A phenylalanine on one helix of the target sits at the centre of this binding site, with a tyrosine, a valine and an asparagine close by and charged residues around the rim. The target is a hemerythrin-like domain-containing protein from the Bacteroidota/Chlorobiota group, and the binder is a nanobody. Every structure and binding effect described here is a computational prediction, with no measurement behind it.

Target sequence: MNNKIKMEEKKVLIRWNSTYELGIKEVDEQHMKLVDIINDFYNAFATAQAHEKIGGIIGELVNYTVFHFTAEEEIFSNSNYPDTDEHKKTHKQFVDELKRYHQEVKDGNMTTTYDLMTFLRDWLLKHIMGTDRTYLPYVNA

Starting nanobody: QVQLVESGGGLVQVGGSLRLSCVVSGSISSNSIMGWYRQAPGKRREMVADIFNGRYKAYAGSVKGRFTISRDNAKKTSYLQMNNVKPEDTGVYYCRLMSFDEYWGQGTQVTVSS

Predicted complex (target, then binder):
Amino acid sequence: MNNKIKMEEKKVLIRWNSTYELGIKEVDEQHMKLVDIINDFYNAFATAQAHEKIGGIIGELVNYTVFHFTAEEEIFSNSNYPDTDEHKKTHKQFVDELKRYHQEVKDGNMTTTYDLMTFLRDWLLKHIMGTDRTYLPYVNA
Amino acid sequence: QVQLVESGGGLVQVGGSLRLSCVVSGSISSNSIMGWYRQAPGKRREMVADIFNGRYKAYAGSVKGRFTISRDNAKKTSYLQMNNVKPEDTGVYYCRLMSFDEYWGQGTQVTVSS
């Protein structure tokens, strides 16, 4: 621990807060990891890392997001959650948009990375704190 | 390009065990998702297990505690260890690789008999 006072403070876009927890251990852990990858992306952008590295982090984000949404959908699709199809559609729309941003960065278009950061923060927090909570009564009961 | 080949399917008695393997030809990233899905006759293909980077694993509720997914990046292989199998585990098991694009194997039949 004696080296911690010399460490450069990592820049973060989303600071995890226990109020984001849904109460489903697997989902909460996956949301925390998703936030970590988003923060890695932000930090790489904020410290002017090479676009190949930034593109790699966005690629990890795409894949982890697909992993997470598949796991979450497995949880609520096997319940009486009435908005299952609409919720899945929202997930698909986010993944499609994220893949579009990923392709632009792979093609060398870095002008959209600020838009991507805004999109990620706004969408994720709205989704975690709003949309995801709507299935809780149907899976915890 | 990228091809996935499943193996290890077959007939297994209720309560028995079976290990499925999926070998990927071509390049894979540690950040890819490898997974197993299954389809019983007349049913939709359903998720069984997914693994991301060797650490993050997810399971369908119906197999949690009985099935284990793992991957060996050096061998470009994912494994599904199926323990304490039940009749409802019968179906065609498909390997899935998700990276930028989605890839599927041809499937391997698992039949659970009493």

Residues are numbered sequentially along each chain, without an antibody numbering scheme. The central phenylalanine is the target's Phe67, met by the binder's Ile33 in CDR1 and Asp50, Phe52, Tyr56 and Ala58 in CDR2. The binder's Asn31 hydrogen-bonds through backbone to target Asn63, and its framework Lys64 forms a salt bridge with target Glu26. Each candidate is made from, and compared with, the best design so far, called the baseline.

The first candidate, F100E, gives a predicted gain in affinity. The binder's Phe100, in CDR3, only grazes the target's His102 and Lys106, whereas glutamate forms a salt bridge with Lys106. The gain plausibly comes from replacing an underused hydrophobic ring with a group suited to these polar neighbours. Glu100 enters the baseline.

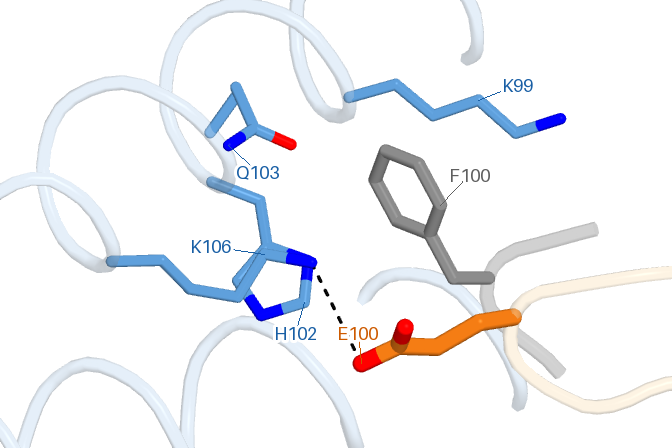
F100E beside target Lys99, His102, Gln103 and Lys106, with the old side chain gray, the new one orange and target residues blue. Throughout, dashed lines are the polar contacts of just the one model drawn; the description keeps to bonds found in a majority of the models.

The swap M98F, also in CDR3, probably makes a better binder, according to the prediction. Methionine brushes the target's Asn63, Val66 and Lys99, while phenylalanine packs against Asn63 and Val66. The binder's Glu100 also gains a backbone hydrogen bond to Asn63, suggesting that the rigid ring helps seat the loop. Phe98 is kept.

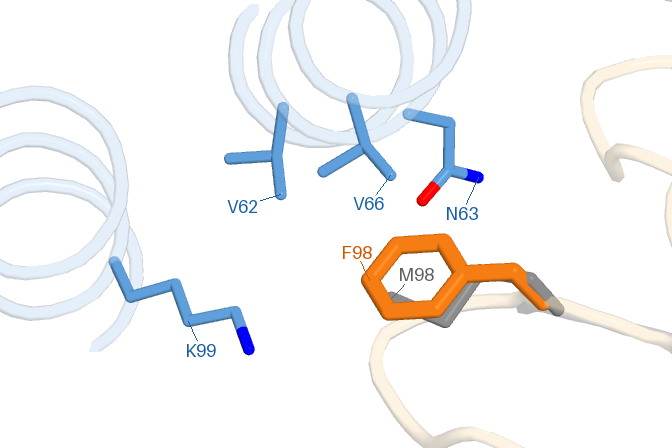
M98F with target Val62, Asn63, Val66 and Lys99.

In comparison to this baseline, the binder carrying F98D shows a large loss of predicted affinity. Aspartate hardly reaches target Val66, and both the packing on Asn63 and the backbone bond from binder Glu100 disappear. A short, charged side chain seems a poor substitute for a ring against this partly nonpolar surface.

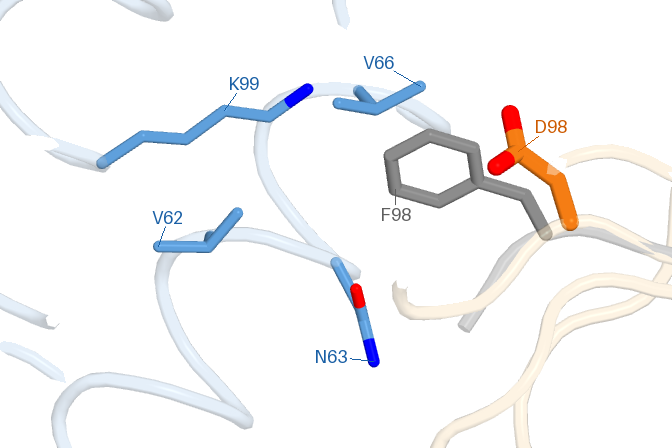
F98D with target Val62, Asn63, Val66 and Lys99.

Carrying Y56F, the binder is expected to bind much like the baseline. Either ring at this CDR2 position lies against the target's Lys33, Tyr64 and Phe67, so the hydroxyl appears dispensable. With no advantage to the swap, Tyr56 stays.

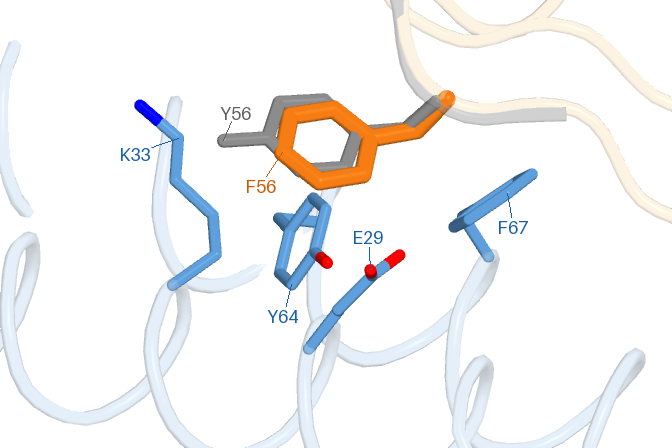
Y56F with target Glu29, Lys33, Tyr64 and Phe67.

The candidate Y59E gives a large predicted loss. Tyr59, in the binder's CDR2, has only a glancing contact with target Glu74, and glutamate has no steady partner. So small a change in contacts does not explain the result. The tyrosine may support the nanobody's own structure.

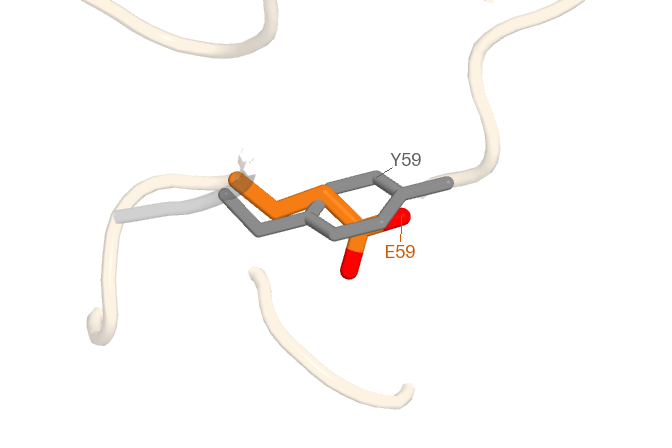
Y59E, with no target residue near enough to draw.

The swap Y56M is modelled as a roughly neutral change. Methionine gives up the contact with target Lys33 but still packs on Tyr64 and Phe67. Nonpolar contact with those rings seems sufficient, even from a side chain that is not aromatic. The baseline is unchanged.

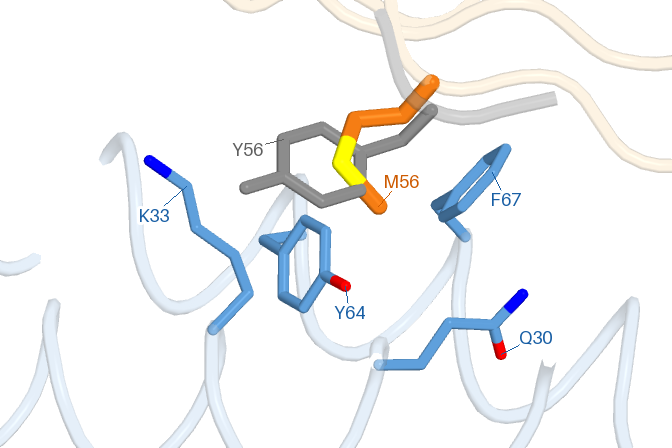
Y56M with target Gln30, Lys33, Tyr64 and Phe67.

Relative to the baseline, E100Y shows essentially no change in predicted affinity. The salt bridge to target Lys106 goes, while the backbone bond to Asn63 remains. Tyrosine packs against the target's Val62, Lys99 and His102 and hydrogen-bonds to Lys99 and His102. These contacts may compensate, so the salt bridge looks like just one way to use this position. Glu100 stays.

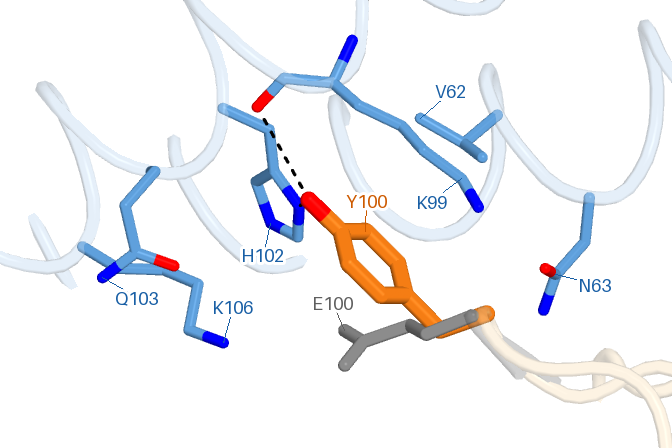
E100Y with target Val62, Asn63, Lys99, His102 and Lys106.

Carrying S32G/Y56H/E100P, the binder is predicted to bind far worse. In CDR1, glycine skims target Asn63 as serine did. His56 preserves the tyrosine's packing and adds a hydrogen bond to target Tyr64. Pro100 rests on target Val62 but loses the contacts with Asn63, His102 and Lys106, and the binder's Ala60 leaves target Glu74. Proline has no backbone NH to donate and restricts the loop, which makes it a reasonable suspect, although none of these swaps is tested alone.

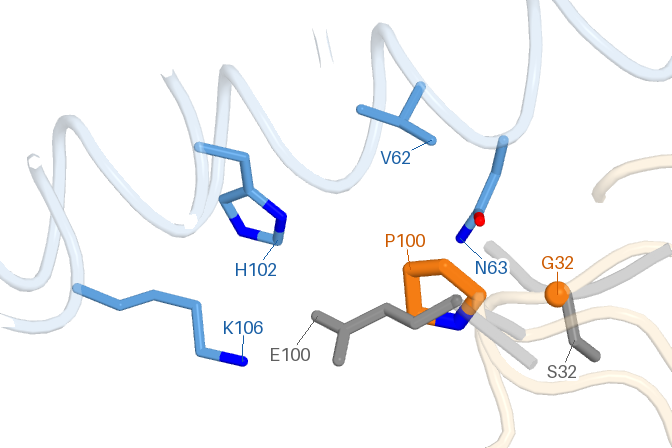
E100P and S32G with target Val62, Asn63, His102 and Lys106.

The candidate F52R gives a large predicted drop in affinity. The binder's Phe52, in CDR2, packs against the target's Asn63, Tyr64 and Phe67. With arginine, no reliable binding arrangement emerges, so there are no new contacts to read. A flexible, charged side chain presumably cannot replace the ring in this aromatic cluster.

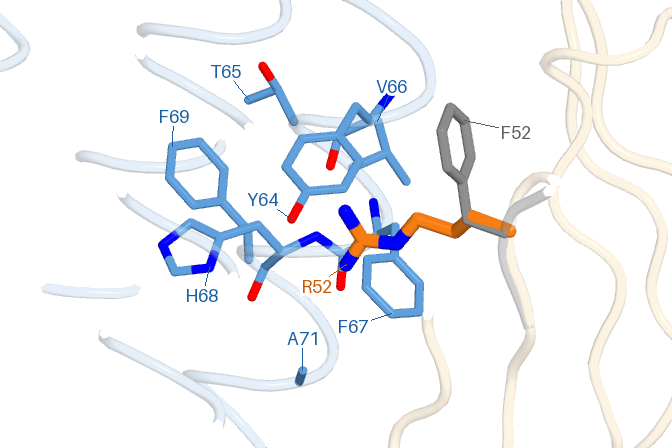
F52R laid onto the earlier design's pose, with target Tyr64, Val66, Phe67 and His68.

The CDR2 combination D50R/I51T/F52Y is predicted to make a much worse binder. In the baseline, the binder's Asp50 and Phe52 press on target Phe67, and Ile51 only just reaches it. The candidate cannot be placed on the target with confidence. Arginine could crowd the central ring, but the added hydroxyl at 52 or the more polar residue at 51 could also be responsible.

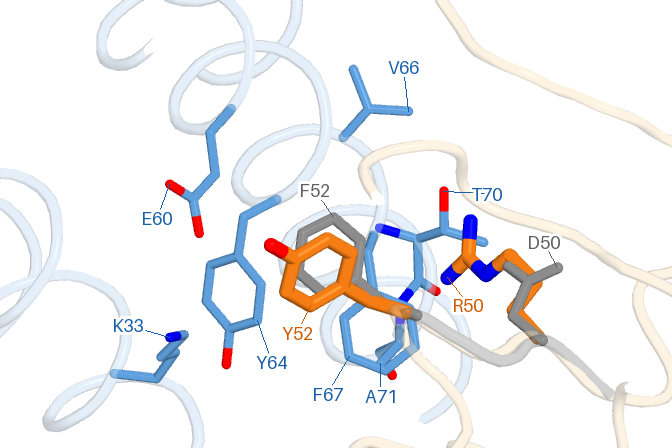
F52Y and D50R laid onto the earlier design's pose, with target Tyr64, Val66, Phe67 and Thr70.

Compared with the baseline, I33R/Y56I/Y59M shows a steep loss of computed affinity. This complex is also too uncertain to yield contacts. The swaps put a charge where the binder's Ile33 meets target Val66 and Phe67, a branched side chain in place of the ring at 56, and methionine in place of the peripheral Tyr59. Burying a charge is usually costly, but the individual effects cannot be separated.

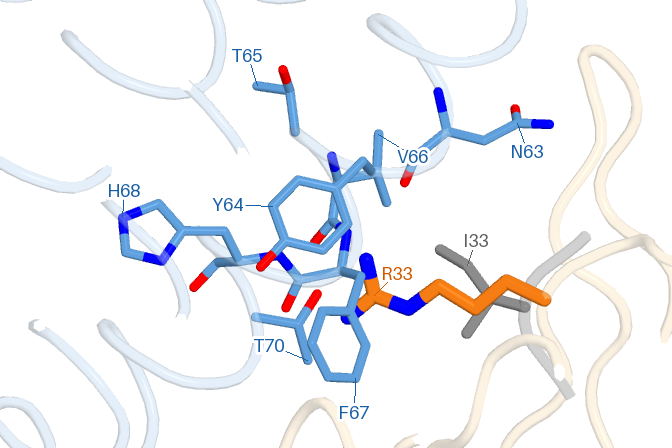
I33R laid onto the earlier design's pose, with target Asn63, Val66, Phe67 and Thr70.

Carrying Y56F/E100G/E102D, the binder is predicted to bind better than the baseline. Phe56 retains the packing on target Lys33, Tyr64 and Phe67. Gly100 gives up target His102 and Lys106, but keeps the backbone bond to Asn63 and adds one to Lys99. The binder's Phe98 now reaches target Val62, while its Ala60 loses Glu74. At CDR3 position 102, neither acid has a steady target contact.

Since Y56F was neutral alone, the CDR3 swaps are the likelier source of the gain. Glycine may let the loop settle closer to the target, though a contribution from Asp102 cannot be excluded. All three swaps enter the baseline.

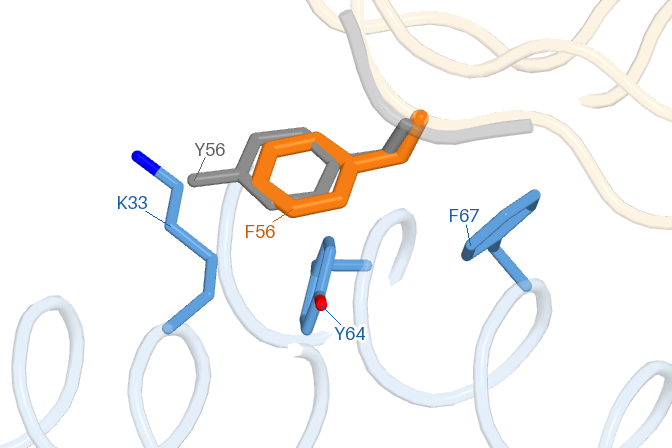
Y56F with target Lys33, Tyr64 and Phe67.

The reversion F98M gives a large predicted loss. Methionine still packs on target Asn63 and Val66 but misses Val62, and the binder's Gly100 loses its backbone bonds to target Asn63 and Lys99. This supports the inference that the ring both covers the valines and positions the neighbouring backbone.

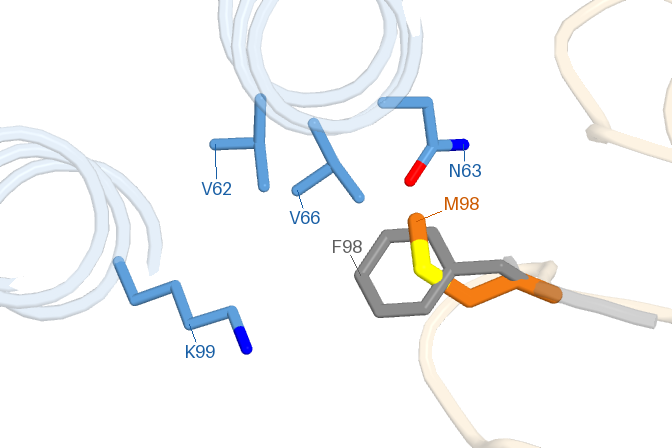
F98M with target Val62, Asn63, Val66 and Lys99.

The combination N31K/F98L/S99N is expected to be a much weaker binder. Lys31 keeps the asparagine's contacts and adds a salt bridge to target Glu60. The binder's Asn99 hydrogen-bonds to target Asn63, which serine scarcely touched, and its Ile33 gains packing there. However, Leu98 holds only target Val66, and Gly100 loses its bond to target Lys99. The added contacts do not rescue the candidate. Loss of the ring would fit the other results at 98, although leucine's effect is not isolated.

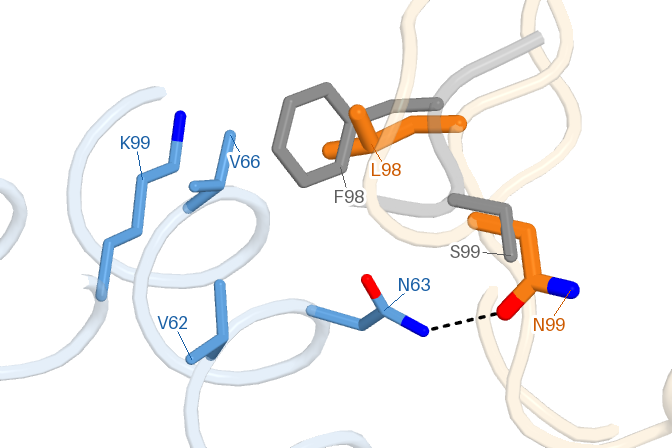
F98L and S99N with target Val62, Asn63, Val66 and Lys99.

Against the baseline, the binder carrying Y59T shows a loss of predicted affinity. Like glutamate earlier, threonine loses the faint contact with target Glu74 and finds no other. Because threonine is uncharged, repulsion cannot account for both results. A structural role for the tyrosine remains plausible, but the contacts do not settle it.

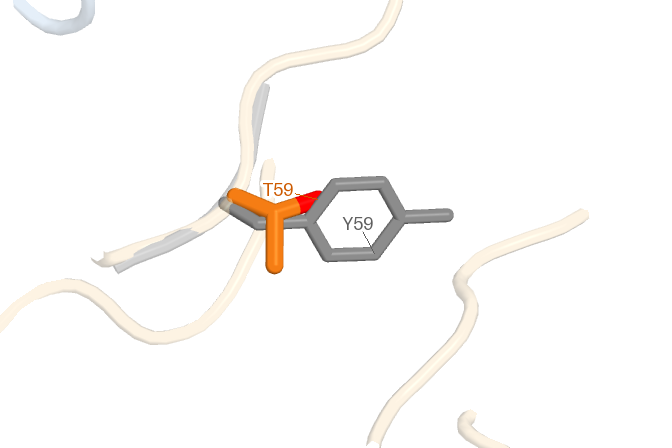
Y59T, with no target residue near enough to draw.

Carrying N31H/Y59V/F98L, the binder is computed to bind far worse. No trustworthy complex emerges in which to examine the new residues. The candidate replaces the binder's Asn31, which meets target Glu60 and Asn63, along with Tyr59 and Phe98. Single swaps at both 59 and 98 have already been costly, so the result says little about histidine at 31.

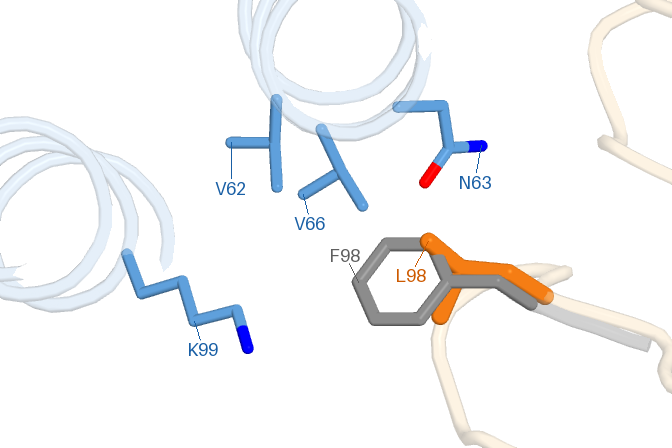
F98L with target Val62, Asn63, Val66 and Lys99.

The best design overall differs from the start by Y56F/M98F/F100G/E102D. It is predicted to bind far better than the starting nanobody, and its interface is modelled with confidence.

Final nanobody: QVQLVESGGGLVQVGGSLRLSCVVSGSISSNSIMGWYRQAPGKRREMVADIFNGRFKAYAGSVKGRFTISRDNAKKTSYLQMNNVKPEDTGVYYCRLFSGDDYWGQGTQVTVSS

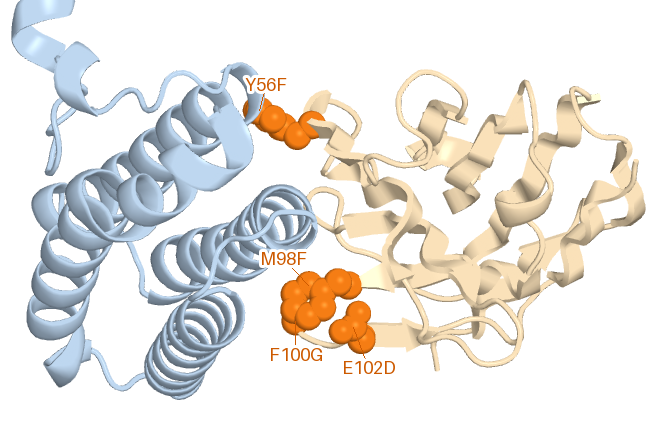
The whole final complex, with the target pale blue, the binder pale orange and side chains that differ from the start as orange spheres.

The predictions favor a binder that surrounds the target's Tyr64, Val66 and Phe67 with mostly nonpolar side chains. Phenylalanine is preferred to arginine at binder position 52, and position 56 accepts tyrosine, phenylalanine or methionine. Ile33 and Asp50 are prudent to keep, though they were changed only in combinations. At the rim, the modelled interface retains Asn31 against target Glu60 and Asn63, framework contacts with target Thr70 and Glu74, and the salt bridge from binder Lys64 to target Glu26.

In CDR3, the predictions favor phenylalanine at 98, lying across target Val62, Asn63 and Val66, and a residue at 100 whose backbone can hydrogen-bond to the target. Glycine fills that role in the best design, reaching target Asn63 and Lys99. They disfavor giving up the ring at 52 or 98, replacing Tyr59 despite its slight contact, and, less certainly, placing proline at 100 or arginine at 33 or 50.